The target is a protein annotated as a periplasmic or secreted lipoprotein, possibly just one domain of it.

Target sequence: MPKLKVLSGVDLIKLFEDFGFSVISQKGSHIKILRLHQGERQVLVFPNHKEIDKGTLKAIYRQATKYIPESELKGQFYYE

Starting nanobody, numbered sequentially along the chain: QVQLQESGGGLVQAGGSLRLSCAASGSDVSRAIMTWYRQAPGKQREWVATMARRGPNDYASSVEGRFTLSRDNAKNTVYLQMNSLKPEDTAVYYCNLITFYGDYWGQGTQVTVSS

Predicted structure:
């Protein structure tokens, strides 16, 4: 099984910005990011933690694959 | 206060070109999601194109290859270059700015493409 990387909220912002997302709000410990893709508003929400819990990170990955092809996203979250 | 002013609309012959401008005040266009929508008479508003802070620009299939987004950060303005215009491009064009602080709209600019 590929090993999951250790990622922060800041790491996720940088990662998703390369796919066209922008931060649109931060309430408490959570960050909301948005992109418009083919007219569709696509939103992801995640904690702004220095180290995101592994289970939470897997959940973020699964949500993001609804918007970003897994082949493009897997290497950002997992070591090969 | 964030304000958006569209300009550059007008009457043009089919096959012609126009450049629409969306000038912003009270917000930095380089840090926002800028989107163009259009609405023809009797139709629902439709998405045209989006420029995010980063990443590639995105276009509706009906305009891809004919319309191009660009940004002038010094003028705090986003442009929509519209080439090879068709009568079906006739609409009021609205710019929309999504920022960290809110979602803002201009009042629109009319584009009329005659055959």
């Amino acid at each position: 099984m590929p090993k999951l990387k250790v990622l922060s909220g800041v790491d996720l912002i940088k990662l998703f910005e390369d796919f066209g997302f922008s931060v649109i709000s931060q309430k408490g410990s959570h960050i909301k990011i948005l992109r418009l893709h083919q007219g569709e508003r696509q939103v992801l929400v995640f904690p702004n933690h220095k180290e995101i819990d592994k289970g939470t990170l897997k959940a973020i990955y699964r949500q993001a694959t609804k918007y970003i092809p897994e082949s493009e996203l897997k290497g950002q979250f997992y070591y090969e | 206060q964030v304000q958006l002013q569209e300009s550059g609309g007008g009457l043009v012959q089919a096959g012609g070109s126009l450049r629409l401008s969306c000038a912003a005040s009270g917000s930095d266009v380089s840090r926002a999601i800028m989107t163009w929508y259009r609405q023809a008479p009797g139709k629902q508003r439709e998405w045209v194109a989006t420029m995010a802070r980063r990443g590639p620009n995105d276009y509706a299939s009906s305009v891809e290859g004919r319309f191009t987004l660009s940004r002038d950060n010094a003028k705090n303005t986003v442009y929509l270059q519209m080439n090879s215009l068709k009568p079906e491009d006739t609409a009021v064009y609205y710019c929309n700015l999504i920022t960290f602080y809110g979602d803002y709209w201009g009042q629109g600019t009319q584009v009329t493409v005659s055959s």

Every structure here is computed, and every statement about binding is inferred from those structures, with nothing measured.

The first mutant puts tyrosine in place of the binder's Thr35, alanine in place of Arg53 and tyrosine in place of Arg54, and the predicted effect on binding is strongly unfavorable. In the starting design, Thr35 in CDR1 rests against the target's Leu36. In CDR2, Arg53 forms a salt bridge with the target's Glu17, and Arg54 with Glu17 and Asp18. The mutant cannot be placed reliably on the target. Losing positive charge opposite an acidic helix is a plausible cause, though the bulkier residue at 35 could also matter. The starting design remains the incumbent, the best so far and the basis for each new mutant.

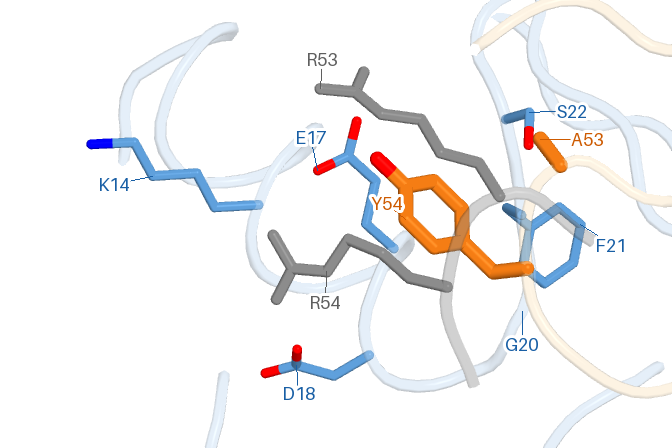
Tyrosine in place of Arg54 and alanine in place of Arg53 near the target's Lys14, Glu17 and Asp18, with old side chains gray, new ones orange and target residues blue. Throughout, dashed lines are the polar contacts of just the one model drawn; the description keeps to bonds found in a majority of the models.

With valine in place of Ile33, asparagine in place of Asp58 and glutamine in place of Tyr59, predicted binding drops steeply. Ile33 in CDR1 normally lies against the target's Ser22 and Leu34. In CDR2, Asp58 hydrogen-bonds to the target's Gln38, including its backbone, and Tyr59 reaches the same residue through its own backbone. No dependable pose emerges, and with two parts of the interface altered together, the blame cannot be assigned.

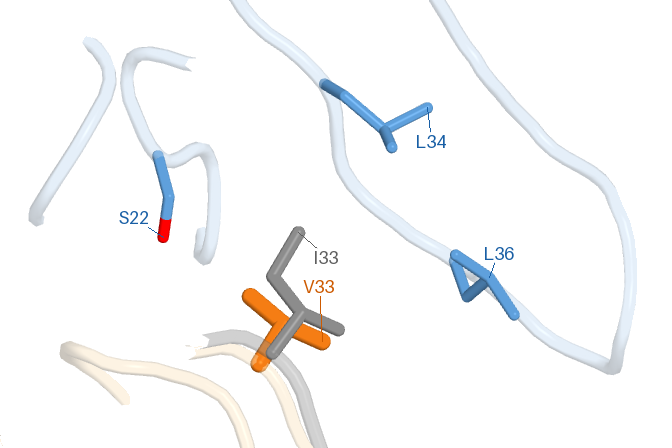
Valine in place of Ile33, laid onto the earlier design's pose, with the target's Ser22, Leu34 and Leu36.

In the mutant with leucine in place of Ile33 and tryptophan in place of Phe100, the modelled bond with the target is far weaker than in the incumbent. Phe100 in CDR3 had rested on the target's Ile24 and Ser25, but the complex now has no convincing arrangement. Both substitutions stay hydrophobic, so shape may be the problem: leucine branches differently from isoleucine, and tryptophan needs more room than phenylalanine.

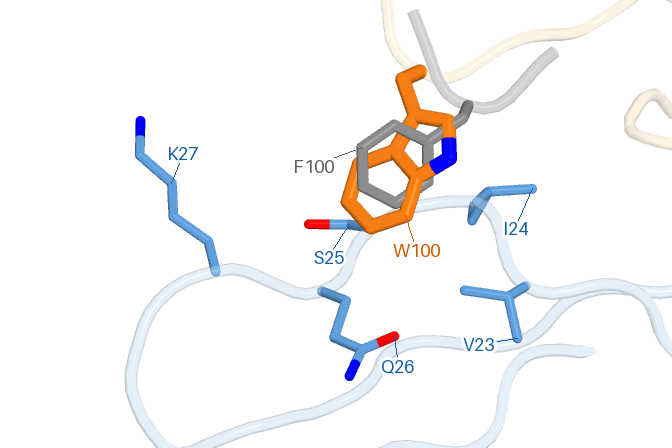
Tryptophan in place of Phe100 beside the target's Val23, Ile24, Ser25 and Gln26.

The predicted effect of lysine in place of Arg53 is favorable. Lysine keeps the salt bridge to the target's Glu17 and also nestles against that residue, while the neighboring Arg54 gains a hydrogen bond to the backbone of the target's Lys14. The slimmer side chain seems to deliver the same charge with a closer fit to the helix. This mutant becomes the incumbent.

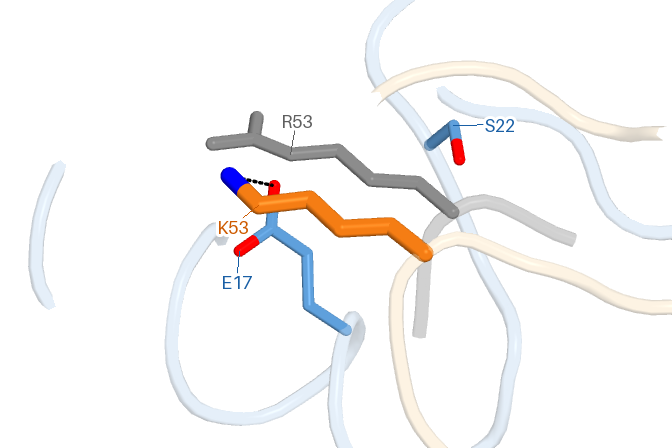
Lysine in place of Arg53, with the target's Glu17 and Ser22.

With isoleucine in place of Phe100, predicted binding stays about level. In the incumbent, the ring spans the target's strand from Val23 to Gln26, whereas isoleucine reaches only Val23 and Ile24. Covering that hydrophobic pair appears to be enough, but brings no gain, and Phe100 stays.

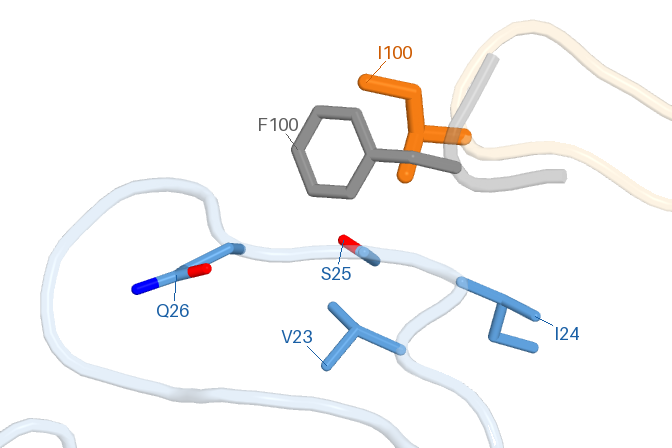
Isoleucine in place of Phe100 along the target's Val23, Ile24, Ser25 and Gln26.

With asparagine in place of Ile33, the mutant is expected to hold the target far more weakly than the incumbent does. The isoleucine's contact with the target's Ser22 and Leu34 gives way to an uncertain pose. Since this substitution comes alone, it shows that position 33 matters. A polar amide is probably a poor partner for Leu34, although a change of shape may contribute too.

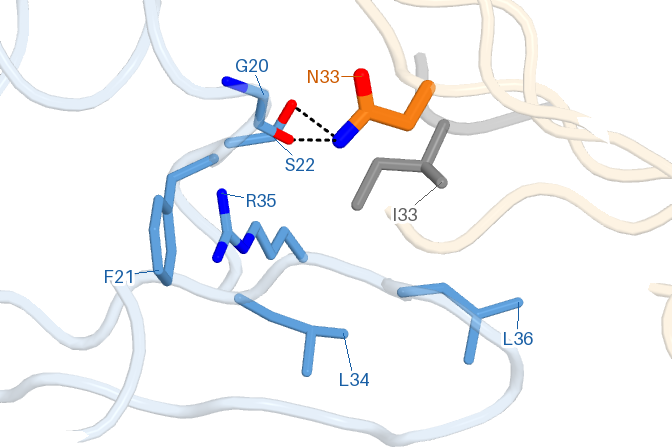
Asparagine in place of Ile33 near the target's Ser22, Leu34 and Leu36.

Together, leucine in place of Ile33, leucine in place of Pro56 and arginine in place of Asp58 have a very unfavorable predicted effect. Pro56 in CDR2 only grazed the target's Asp18, while Asp58 was hydrogen-bonded to the target's Gln38. Arginine is much longer than aspartate and donates hydrogen bonds where aspartate accepts them. No trustworthy pose results, but the change at the sensitive position 33 is just as much a suspect.

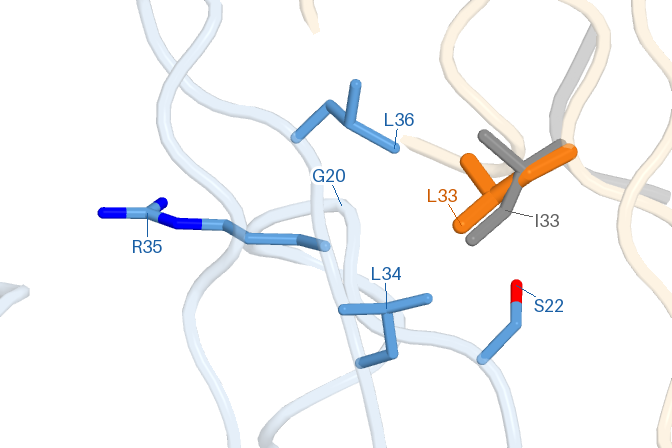
Leucine in place of Ile33, laid onto the earlier design's pose, with the target's Ser22, Leu34 and Leu36.

Asparagine in place of Arg54 sends predicted binding downward. The arginine had salt bridges to the target's Glu17 and Asp18 and a hydrogen bond to the Lys14 backbone. Asparagine still touches Glu17 and hydrogen-bonds to it, but loses the rest, and a firmer contact between the binder's Thr35 and the target's Leu36 does not compensate. The acidic helix appears to want a long, positively charged partner here.

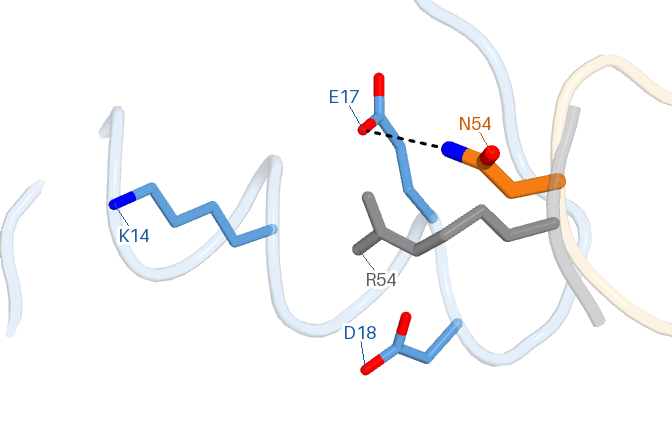
Asparagine in place of Arg54 opposite the target's Lys14, Glu17 and Asp18.

In the mutant with aspartate in place of Thr99, the modelled bond with the target is stronger than in the incumbent. This CDR3 residue only brushes the target's Ile24, both before and after, so the contacts do not explain the gain. Asp99 is carried forward alongside Lys53.

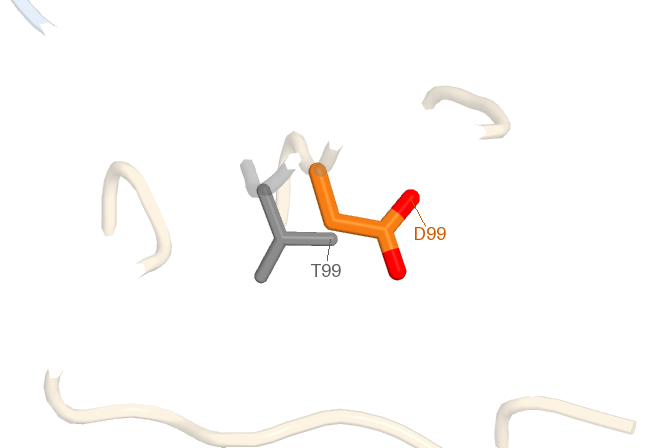
Aspartate in place of Thr99, with no target residue close enough to be drawn.

The predicted effect of asparagine in place of Arg54, combined with leucine in place of Phe100, is sharply unfavorable. Asn54 again trades the salt bridges and the backbone hydrogen bond for a neutral contact with the target's Glu17. Leu100 covers the target's Val23, Ile24 and Ser25 but misses Gln26. The fall is larger than with Asn54 alone, so leucine may add to the cost, though the incumbent has also changed since that comparison.

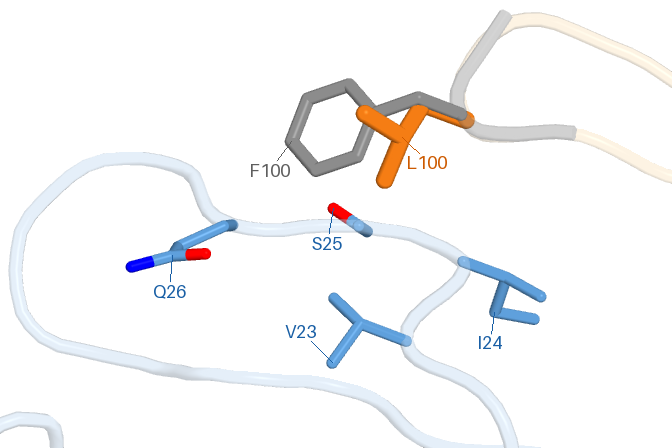
Leucine in place of Phe100 beside the target's Val23, Ile24, Ser25 and Gln26.

With isoleucine in place of Phe100, now alongside Asp99, predicted binding moves neither up nor down to any real degree. Contact again narrows to the target's Val23 and Ile24, and the binder's Asp103 in CDR3 loses its salt bridge to the target's Arg41. Neither loss seems costly here, and the incumbent stands.

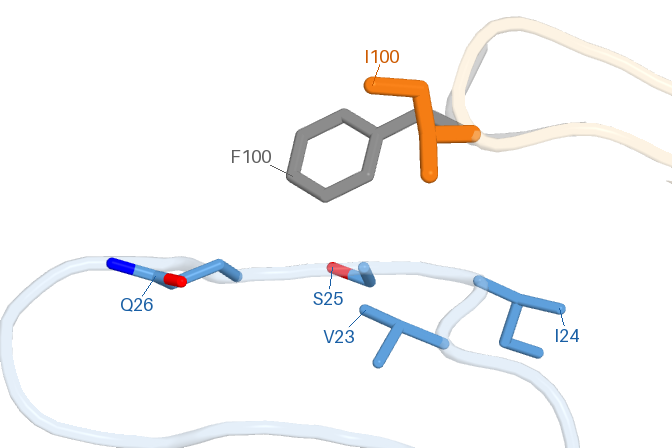
Isoleucine in place of Phe100, with the target's strand from Val23 to Gln26.

With lysine in place of Asp28, the computed bond with the target is about as strong as in the incumbent. Neither side chain at this CDR1 position makes lasting contact with the target, which probably explains why even a charge reversal matters so little. The substitution is not kept.

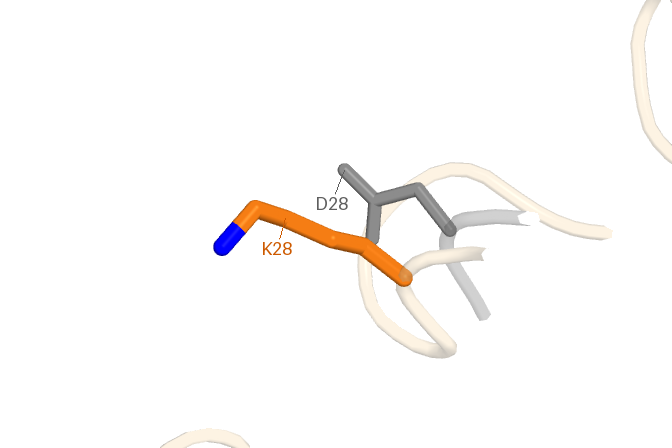
Lysine in place of Asp28, with no target residue near enough to show.

Valine in place of Asp28, together with arginine in place of Lys53, has an unfavorable predicted effect. Position 28 stays clear of the target. Arg53 keeps the salt bridge with the target's Glu17 but gives up lysine's close packing, and the binder's Arg54 loses its hydrogen bond to the target's Lys14 backbone. This undoes the contacts gained with lysine, making position 53 the likelier cause.

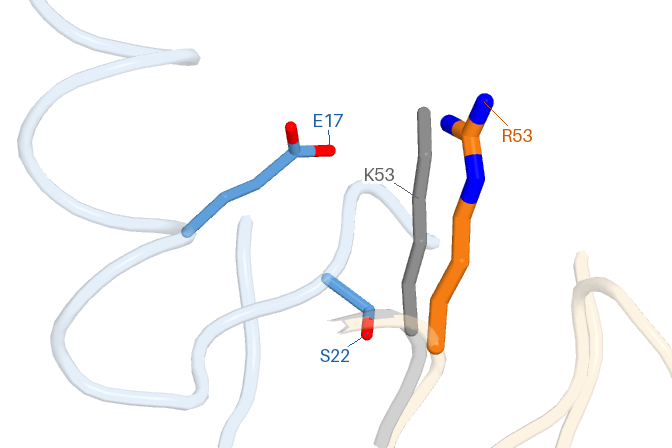
Arginine in place of Lys53, with the target's Glu17 and Ser22.

With methionine in place of Thr35, isoleucine in place of Thr50 and glycine in place of Phe100, predicted binding falls a long way. In the incumbent, Thr50 in CDR2 sits against the target's Leu36, Thr35 skims it, and Phe100 covers the target's Val23 to Gln26. The mutant finds no reliable placement. Larger side chains may crowd Leu36, and glycine both removes the hydrophobic cover and can loosen CDR3, but these effects cannot be separated.

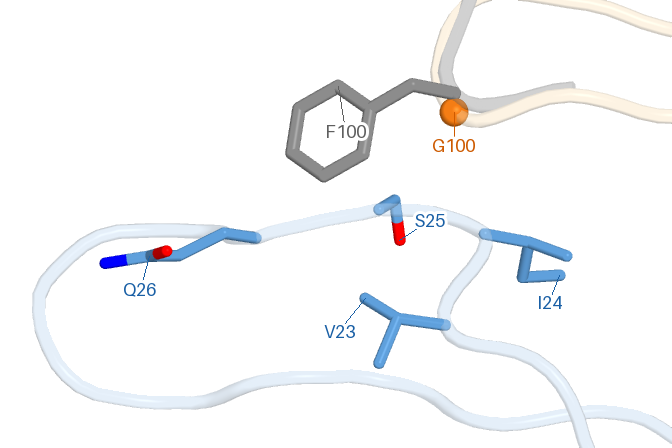
Glycine in place of Phe100, laid onto the earlier design's pose, with the target's Val23 to Gln26.

In the mutant with only arginine in place of Lys53, the modelled bond is weaker than in the incumbent. The salt bridge to the target's Glu17 survives and the close packing goes, this time with no loss of the binder's Arg54 hydrogen bond. Since both side chains are positive, lysine's advantage probably lies in how it fits against Glu17.

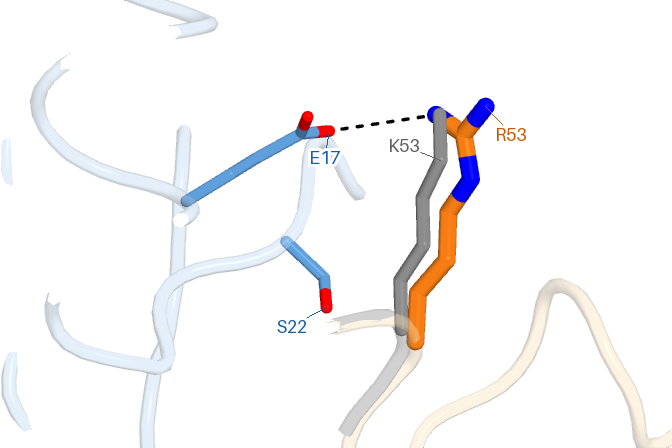
Arginine in place of Lys53 near the target's Glu17 and Ser22.

The predicted effect of threonine in place of Arg31, leucine in place of Asn57 and isoleucine in place of Phe100 is favorable. In CDR1, Thr31 lightly touches the target's Ser22, where the arginine had no persistent contact. Position 57 in CDR2 remains out of contact, and Ile100 again settles on the target's Val23 and Ile24. Isoleucine alone was neutral, so the gain probably involves the other substitutions or the combination, though the contacts offer little explanation. All three enter the incumbent.

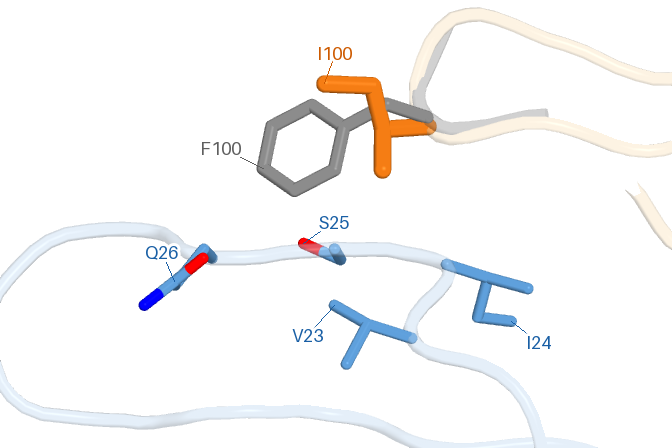
Isoleucine in place of Phe100 next to the target's Val23, Ile24, Ser25 and Gln26.

Tyrosine in place of Gly55 drives predicted binding sharply downward. The CDR2 glycine sat at the fringe of the target's Glu17, Asp18 and Gly20. Tyrosine presses against the target's Phe19 and Gly20, but the binder's Ala52 loses its contact with Gly20, and Lys53 loses both its packing and its salt bridge with Glu17. The ring seems to push the loop out of position, or the backbone may need glycine's flexibility. Either way, the new contacts appear to cost more than they supply.

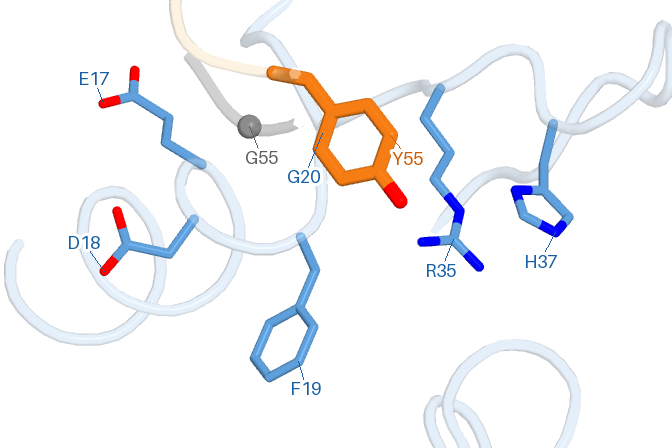
Tyrosine in place of Gly55 among the target's Glu17, Asp18, Phe19 and Gly20.

With lysine in place of Asp28 and leucine in place of Tyr101, the mutant is expected to bind more strongly than the incumbent. Neither position, in CDR1 and CDR3 respectively, holds a contact with the target before or after, and the binder's Ile100 even slips off the target's Val23, so the contacts do not account for the result. Lys28 alone was neutral in an earlier incumbent, which hints at a role for Leu101 without isolating it. Both are kept.

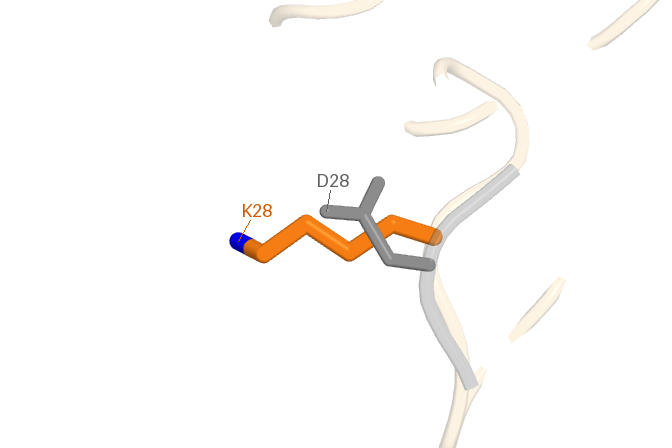
Lysine in place of Asp28, with no target residue within drawing range.

That mutant is the best design overall, with a confidently modelled interface and predicted binding far better than at the start. It carries Lys28, Thr31, Lys53, Leu57, Asp99, Ile100 and Leu101.

Final sequence: QVQLQESGGGLVQAGGSLRLSCAASGSKVSTAIMTWYRQAPGKQREWVATMAKRGPLDYASSVEGRFTLSRDNAKNTVYLQMNSLKPEDTAVYYCNLIDILGDYWGQGTQVTVSS

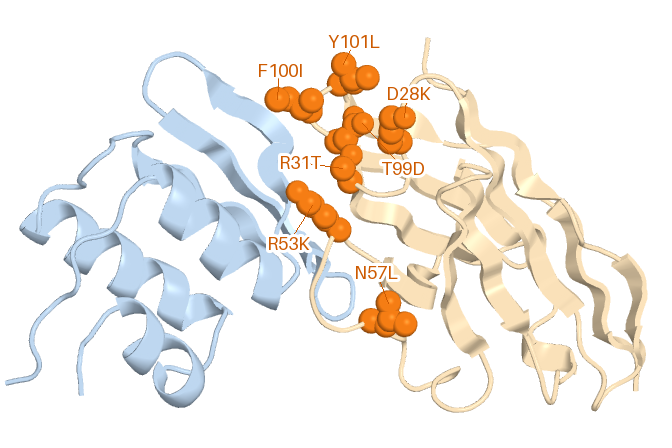
The whole final complex, with the target pale blue, the binder pale orange and side chains that differ from the start as orange spheres.

Against this target, the predictions favor positive charge in CDR2 facing the acidic helix: lysine at 53 against Glu17, and arginine at 54 reaching Glu17, Asp18 and the Lys14 backbone. They also favor keeping glycine at 55, which appears to let that loop sit close.

On the target's strands, the predictions favor well-fitted hydrophobic side chains. The binder's Ile33 and Ile98 meet Leu34, Thr50 meets Leu36, and either isoleucine or phenylalanine at 100 covers Ile24. The binder's Trp47, Asp58 and Tyr59 backbone hold the target's loop at Gln38, and Asp103 pairs with the target's Arg41. These last contacts persist in the final model, though their residues were never substituted singly.

The substitutions to avoid are a neutral residue such as asparagine at 54, a bulky ring at 55 and a polar side chain at 33, where every mutant lacking isoleucine fared badly. Larger residues at 35 and 50, and replacements for Asp58, deserve caution, although they were only tried in combination. Positions at or beyond the edge of the interface are worth exploring, since several predicted gains involved them even when no contact explained why.